# Side-chain replacements in a minibinder against TnpV

The target was the transposon-encoded protein TnpV from Ruminococcus.

Target sequence: MEKNKDKIVIGQYGRMKELYLKYNKPKEYRRMVKEDELNSFLHKIDIIASEMEEDLAVRLAKGSGLTEEIKNTDPERWIGLMNNFRMCAREMVIKDIIEE

Starting binder: MKKMKSSERVFAFLEELQDYLNELKKEAKTLGPEEVKKALKEKIEELLEEFGLEDYKMLREAMFEFADLYAEELKRKIEEEEKKQ

Predicted starting complex, target first:
């Protein structure tokens, strides 16, 4: 059986989590490297974090109540608002998933 | 017991803000855009503190931008109604 690390693509959240583990939880980091579990774990983190970001961004947009009118009348401004909400979601994901 | 996760606190924050906004909409034209903006920002600050979300600076900035945009849209609607009269 090949260890195929190149097969698992690690995104930005996985890279952030790796750095956090390396400097803040070094025993756990070294154990995962030794047991060849790190890439699989970081891939799961990527999936969980990306799904949480999208869910939060969608809920922030819906919770504002403003976006439906602007979406129809000024779609460029609506895109800007959605980007702001995605940035908010990213901040929360980093705090909740990455820096835990 | 354990604290709610940040995501759960944000969802509660949004629910209370939406409830407040629904009530505020009933008085929005009477108050006018500047008073509505002030009331929204004060409520946002209150809710951020209530749900322990003060450290999320981007959330605060996004919510304040929402308050600004809401007030701008309210002003536009009032001016359009005045032109029709």
């Amino acid at each position: 059986m090949e260890k195929n690390k190149d097969k698992i693509v690690i995104g930005q959240y996985g890279r952030m989590k790796e750095l956090y583990l390396k400097y803040n939880k070094p025993k756990e980091y070294r154990r995962m490297v030794k047991e060849d579990e790190l890439n699989s774990f970081l891939h799961k983190i990527d999936i969980i974090a990306s799904e949480m970001e999208e869910d939060l961004a969608v809920r922030l947009a819906k919770g504002s109540g403003l976006t439906e009118e602007i979406k129809n009348t000024d779609p460029e401004r609506w895109i800007g608002l959605m980007n702001n909400f995605r940035m908010c979601a990213r901040e929360m994901v980093i705090k909740d998933i990455i820096e835990e | 017991m354990k604290k709610m996760k940040s995501s759960e606190r944000v969802f509660a924050f949004l629910e209370e803000l939406q409830d407040y906004l629904n009530e505020l909409k009933k008085e929005a034209k009477t108050l006018g855009p500047e008073e509505v903006k002030k009331a929204l920002k004060e409520k946002i600050e209150e809710l951020l503190e209530e749900f322990g979300l003060e450290d999320y600076k981007m959330l605060r900035e996004a919510m304040f931008e929402f308050a600004d945009l809401y007030a701008e849209e309210l002003k536009r609607k009032i001016e359009e109604e005045e032109k029709k009269q």

All structures and effects on binding described here were a computer model's estimates, not measurements.

## p.Leu59Ser

The candidate p.Leu59Ser ranked about level with the starting design, which remained the incumbent, the best design so far. In the binder's third helix, Leu59 had packed against target Met92. Serine instead touched target Cys88 and hydrogen-bonded to Glu91, plausibly a fair exchange for the lost nonpolar contact.

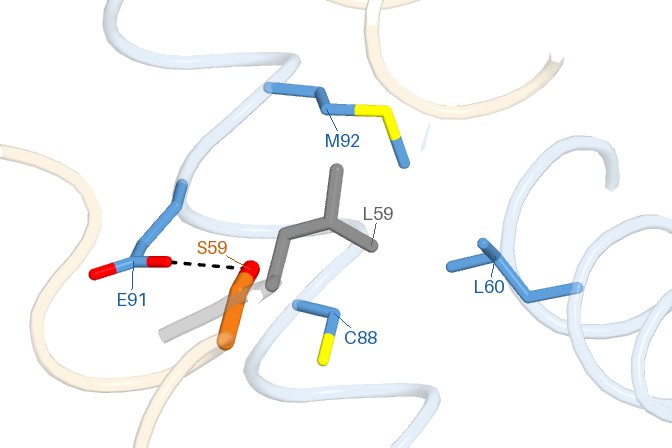
The p.Leu59Ser replacement beside target Leu60, Cys88, Glu91 and Met92, with the old side chain gray, the new one orange and target residues blue. In every panel, a dashed line is a polar contact in that particular model; the discussion ignores those that don't recur across predictions.

## p.Leu21Ser/p.Tyr70Ser

Together, p.Leu21Ser/p.Tyr70Ser were predicted to be harmless but no improvement, and were not kept. Binder Leu21, in the first helix, had only grazed target Ser64, as Tyr70, in the third, had grazed target Leu66. Neither serine held a contact, but there had apparently been little to lose.

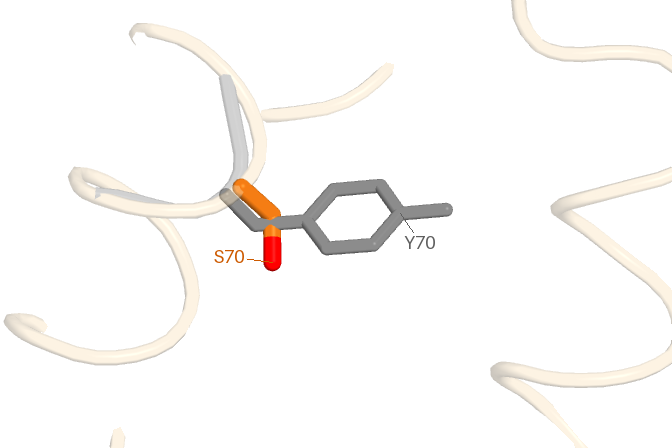
The p.Tyr70Ser replacement, with the old binder laid onto the new pose and no target residue near enough to draw.

## p.Ser6Tyr/p.Tyr56Lys/p.Leu69Asp

With p.Ser6Tyr/p.Tyr56Lys/p.Leu69Asp, predicted binding was weaker, and the incumbent stayed. Binder Ser6 had hydrogen-bonded to target Asp96, the loop residue Tyr56 had lain against target Glu91, Met92 and Lys95, and Leu69 against target Arg77 and Leu81. The candidate could not be placed reliably. Putting charges at packing positions may have been costly, but no single replacement could be blamed.

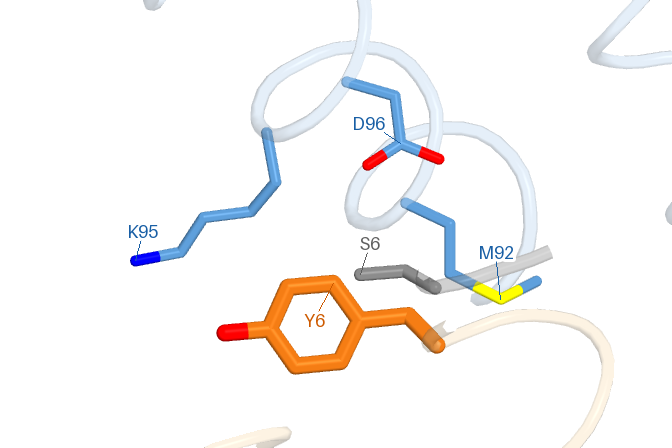
The p.Ser6Tyr replacement with target Met92, Lys95 and Asp96.

## p.Leu69Trp

The replacement p.Leu69Trp left the ranking essentially unchanged and was set aside. The binder's leucine had rested on target Arg77 and Leu81. With tryptophan the modelled arrangement was uncertain, so whether the larger ring fitted there remained open.

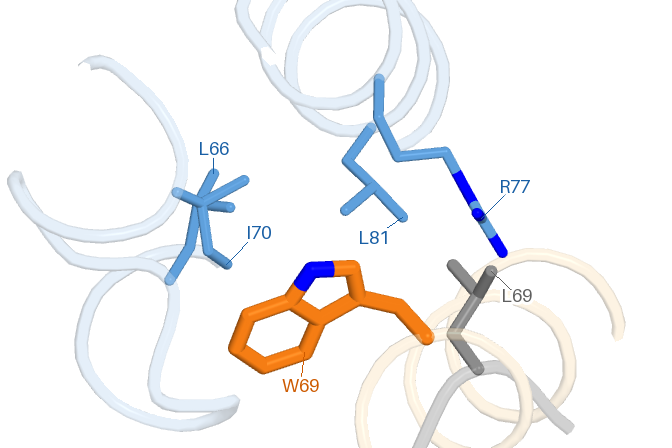
The p.Leu69Trp replacement among target Leu66, Ile70, Arg77 and Leu81.

## p.Met1Leu/p.Gln18Ser

The pair p.Met1Leu/p.Gln18Ser ranked better and became the incumbent. Binder position 1 had no lasting target contact before or after. Gln18, in the first helix, had brushed the target from Lys62 to Gly65, and serine gave this up. Elsewhere, binder Ser6 gained packing on target Met92, and binder Phe66 on target Leu81. The benefit may therefore have been indirect.

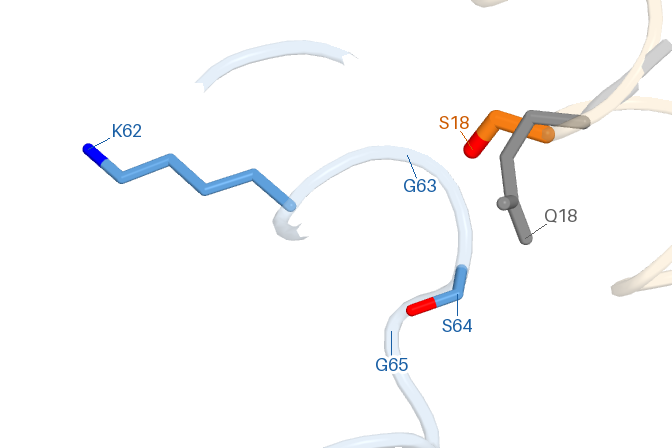
The p.Gln18Ser replacement near target Lys62, Gly63, Ser64 and Gly65.

## p.Phe11Ile/p.Tyr56Met

Next, p.Phe11Ile/p.Tyr56Met was predicted to boost binding and was carried forward. In the binder's first helix, Phe11 had covered target Leu56 and Arg59, whereas isoleucine kept only Arg59. Binder Met56 retained just Met92 of the tyrosine's target partners. Binder Asp55 gained a salt bridge to target Lys95, while some packing on target Met92 and Phe85 disappeared. Slimmer nonpolar side chains perhaps seated better than rings, although their contributions were not separated.

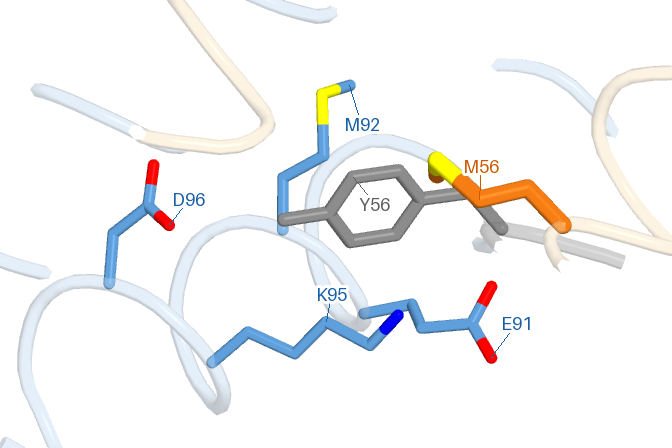
The p.Tyr56Met replacement with target Glu91, Met92, Lys95 and Asp96.

## p.Ser6Leu

Predicted binding was stronger with p.Ser6Leu, which joined the incumbent. Near the start of the binder's first helix, serine had hydrogen-bonded to target Asp96 through both backbone and side chain. Leucine kept the backbone bond and packed against target Met92 and Lys95. A methionine and the hydrocarbon stem of a lysine offer nonpolar surface, and covering it probably outweighed losing the hydroxyl's bond and the salt bridge from binder Asp55.

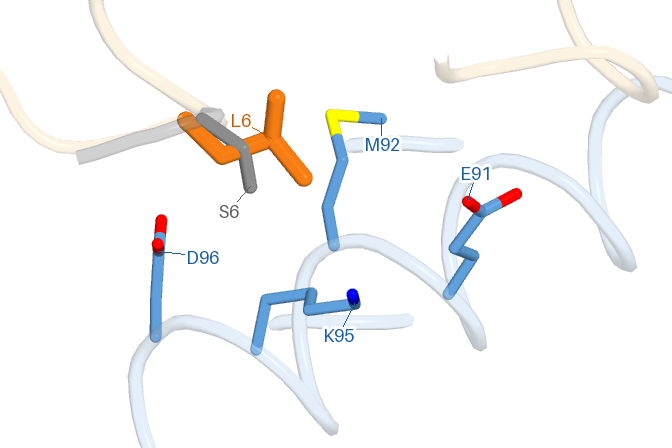
The p.Ser6Leu replacement beside target Glu91, Met92, Lys95 and Asp96.

## p.Tyr70Phe/p.Arg76Tyr

The candidate p.Tyr70Phe/p.Arg76Tyr ranked worse and was dropped. In the binder's third helix, Tyr70 had lightly touched target Ser64, Gly65 and Ile70, and Arg76 had just reached target Thr73. Neither new ring made a persistent contact. Such faint losses did not clearly explain the decline.

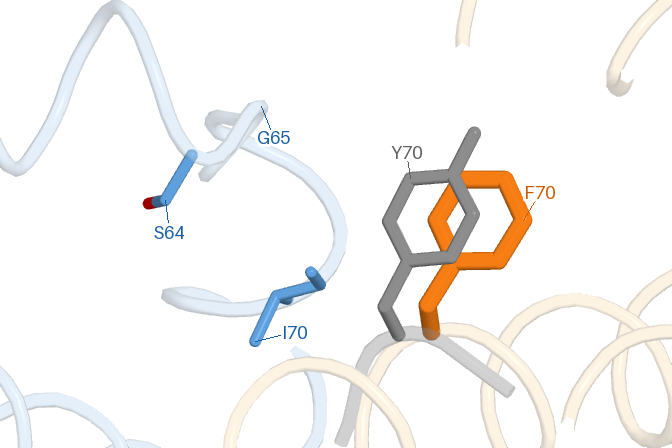
The p.Tyr70Phe replacement near target Ser64, Gly65 and Ile70.

## p.Met63Ile/p.Glu65Arg/p.Glu72Asp

The combination p.Met63Ile/p.Glu65Arg/p.Glu72Asp, all in the binder's third helix, was predicted to be very harmful and was rejected. Isoleucine lost the methionine's packing on target Phe85. Binder Arg65 still touched target Leu81 and hydrogen-bonded to the backbone of target Gly80, but the glutamate's salt bridge to target Arg77 was gone. Binder Asp72 preserved its own bridge to that arginine. The lost packing and the charge reversal were both plausible causes.

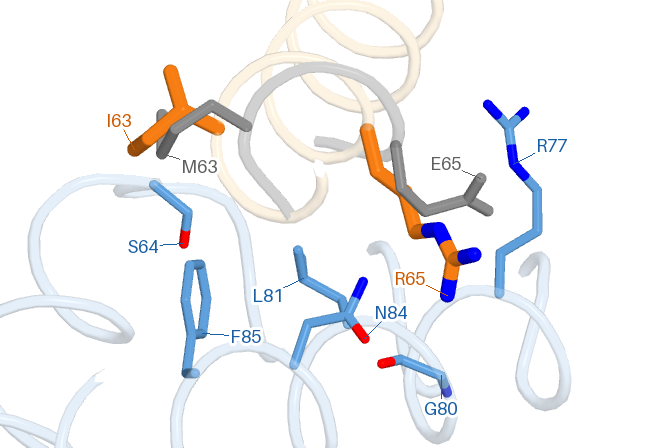
The p.Glu65Arg and p.Met63Ile replacements with target Ser64, Arg77, Gly80, Leu81, Asn84 and Phe85.

## p.Val10Lys/p.Glu72Gln

Predicted binding was far weaker with p.Val10Lys/p.Glu72Gln, so the incumbent stood. Binder Val10 had packed on target Met92, and binder Glu72 had paired with target Arg77. No dependable arrangement emerged for the candidate. Lysine brought charge to a nonpolar contact and glutamine removed it from an ion pair, so either could have mattered.

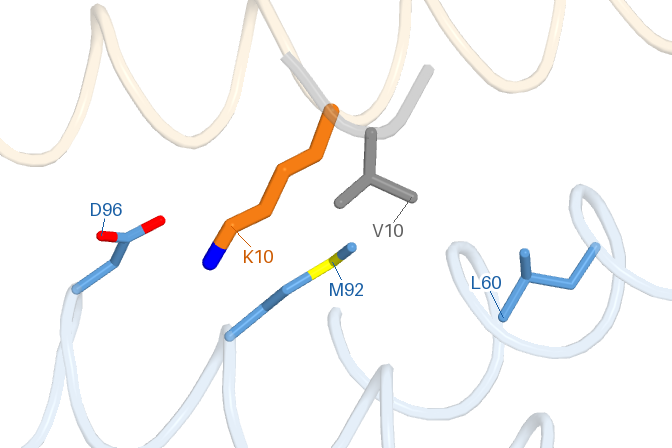
The p.Val10Lys replacement with target Leu60, Met92 and Asp96.

## p.Ile11Lys/p.Leu59Glu

The pair p.Ile11Lys/p.Leu59Glu ranked far worse and was discarded. Binder Lys11 kept the isoleucine's packing on target Arg59, reached target Leu56 and formed a salt bridge with target Asp55, but its positive charge lay close to the arginine's. Binder Glu59 lay on target Met92, whereas the leucine had touched Cys88. Repulsion, or the cost of shielding a carboxylate from water, may have outweighed the new bridge.

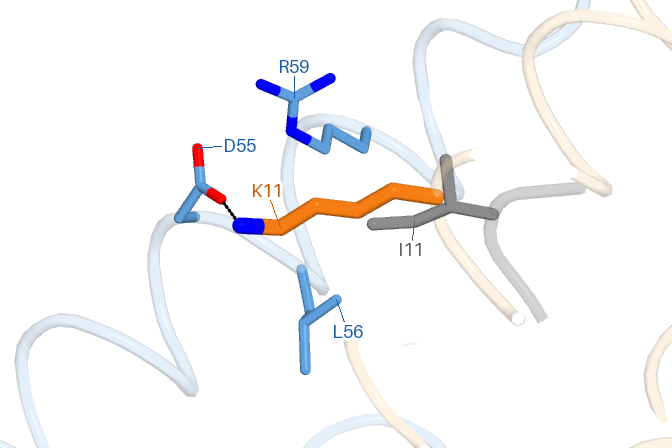
The p.Ile11Lys replacement beside target Asp55, Leu56 and Arg59.

## p.Leu6Asn

On its own, p.Leu6Asn was predicted to diminish binding sharply, and leucine was retained. Asparagine kept the backbone bond to target Asp96 and added a side-chain hydrogen bond, but lost the packing on target Met92 and Lys95. Since the two residues are similar in size, this suggested that binder position 6 needed nonpolar character more than another hydrogen bond.

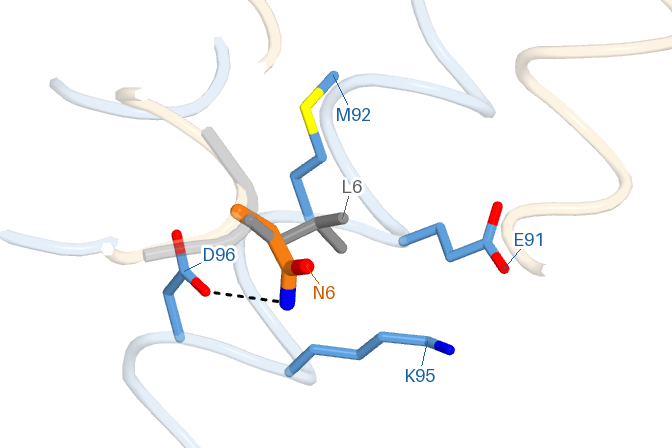
The p.Leu6Asn replacement with target Glu91, Met92, Lys95 and Asp96.

## p.Met58Ser

The replacement p.Met58Ser was predicted to be helpful and entered the incumbent. Early in the binder's third helix, methionine had packed against target Met87. Serine instead hydrogen-bonded to target Glu91, whose carboxylate is a good acceptor for a hydroxyl. Elsewhere, binder Tyr70 gained target Leu66 and binder Met63 lost target Phe85. A small polar residue seemed to suit this spot better than a long, flexible one.

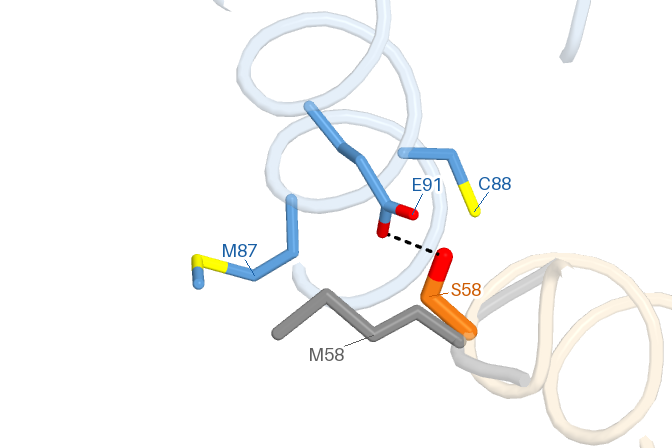
The p.Met58Ser replacement with target Met87, Cys88 and Glu91.

## p.Ala62Val

With p.Ala62Val the design ranked worse, and alanine stayed. The binder's alanine had sat against target Phe85, and valine also reached target Asn84 and Cys88. However, binder Ser7 lost target Met92 and binder Leu59 lost target Cys88. The branched side chain may have crowded a close fit, and valine also favors helices less than alanine does.

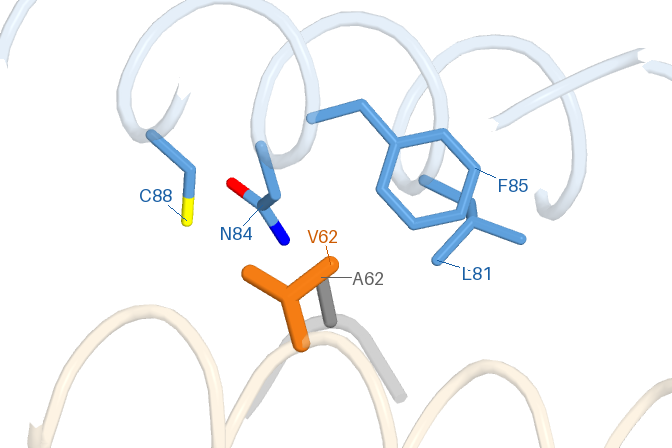
The p.Ala62Val replacement among target Leu81, Asn84, Phe85 and Cys88.

## p.Glu49Lys

The charge reversal p.Glu49Lys was predicted to be harmless but brought no gain, and it was not adopted. Neither side chain, in the binder's second helix, engaged the target, which probably explained the indifference.

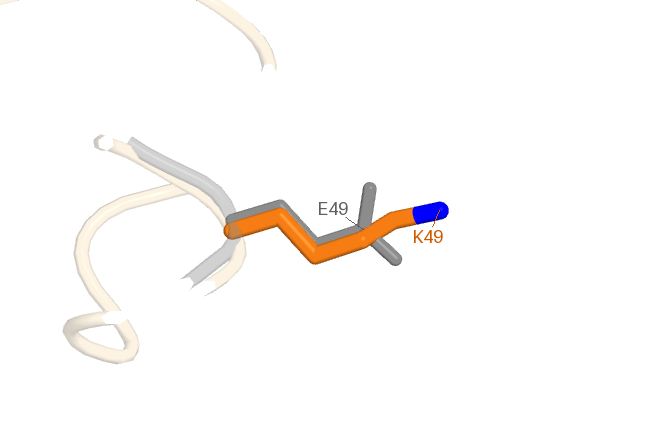
The p.Glu49Lys replacement, with no target residue close enough to draw.

## p.Lys25Ala/p.Phe66Ala/p.Glu73Phe

Predicted binding grew stronger with p.Lys25Ala/p.Phe66Ala/p.Glu73Phe, which became the incumbent. Binder position 25 stayed clear of the target. Binder Phe66 had packed on target Ser64 and Leu81, which alanine only skimmed. Binder Glu73 had hydrogen-bonded to target Thr73 but lay near the like charge of target Glu69, whereas phenylalanine packed on target Glu69 and Ile70.

Binder Leu14 also gained target Arg59 and Gly63, while binder Leu69 left target Arg77 and Leu81. Relief of repulsion and a resettling of the helices were both plausible, but no replacement was tested alone.

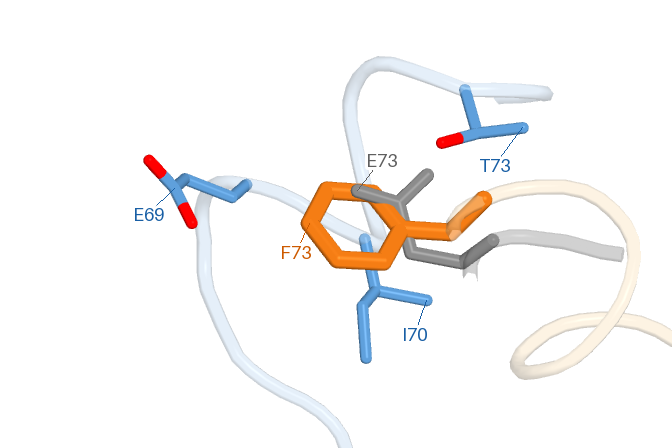
The p.Glu73Phe replacement with target Glu69, Ile70 and Thr73.

## p.Lys2Ala/p.Leu21Phe/p.Arg76Glu

The candidate p.Lys2Ala/p.Leu21Phe/p.Arg76Glu ranked much like the incumbent and was not kept. Binder position 2 remained out of contact, and Phe21 packed on target Gly65, which the leucine had merely brushed. Binder Glu76 still touched target Thr73 but lacked the arginine's hydrogen bond to its backbone. These changes were apparently minor or offset one another.

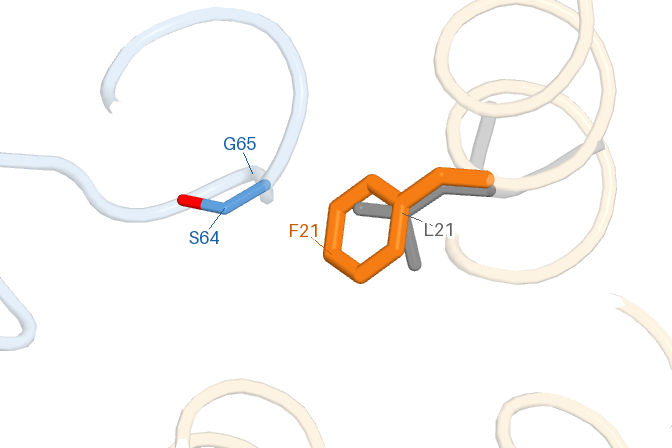
The p.Leu21Phe replacement near target Ser64 and Gly65.

## p.Arg76Lys

The conservative p.Arg76Lys made no appreciable difference to predicted binding, so arginine stayed. The binder's lysine reproduced both the packing on target Thr73 and the hydrogen bond to its backbone, as might be expected of another long, positive side chain.

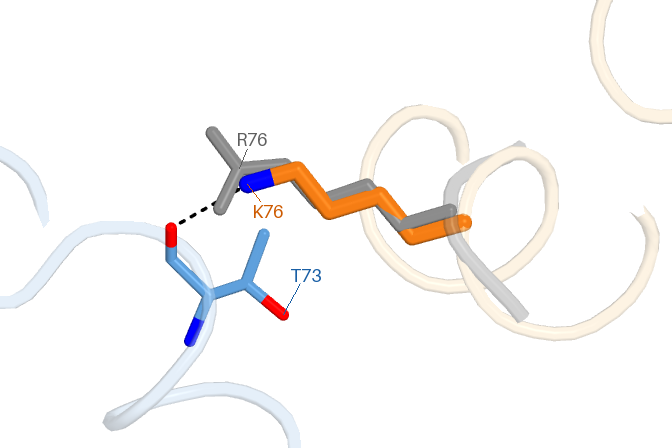
The p.Arg76Lys replacement beside target Thr73.

## The best design and what the target favored

The best design carried p.Met1Leu/p.Ser6Leu/p.Phe11Ile/p.Gln18Ser/p.Lys25Ala/p.Tyr56Met/p.Met58Ser/p.Phe66Ala/p.Glu73Phe. It ranked far better than the start, and its interface was modelled with confidence.

Final binder: LKKMKLSERVIAFLEELSDYLNELAKEAKTLGPEEVKKALKEKIEELLEEFGLEDMKSLREAMFEAADLYAEFLKRKIEEEEKKQ

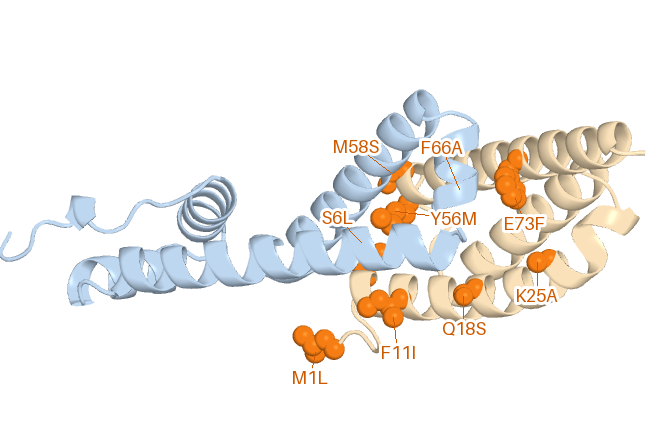
The whole final complex, with the target pale blue, the binder pale orange and side chains differing from the start as orange spheres.

In the binder's first helix, the predictions favored nonpolar side chains: Leu6 and Val10 against target Met92, and Ile11 and Leu14 along target Leu56, Arg59 and Leu60. The backbone at binder positions 6 and 7 hydrogen-bonded to target Asp96. Leucine at position 6 had the clearest support.

In the third helix, single replacements favored a small hydrogen-bond donor at binder position 58, facing target Glu91, and alanine over valine at 62, against target Phe85. Evidence from grouped replacements was less direct. It favored methionines at binder positions 56 and 63, an acid at 65 opposite target Arg77, and alanine at 66 together with phenylalanine at 73, the ring lying against target Glu69 and Ile70.

The predictions argued against a polar side chain at binder position 6, extra bulk at 62 and, less certainly, new charges at packing positions such as 10, 11 and 59. An added salt bridge or hydrogen bond did not improve predicted binding in itself, and seemed useful only when the surrounding surface suited the side chain that made it.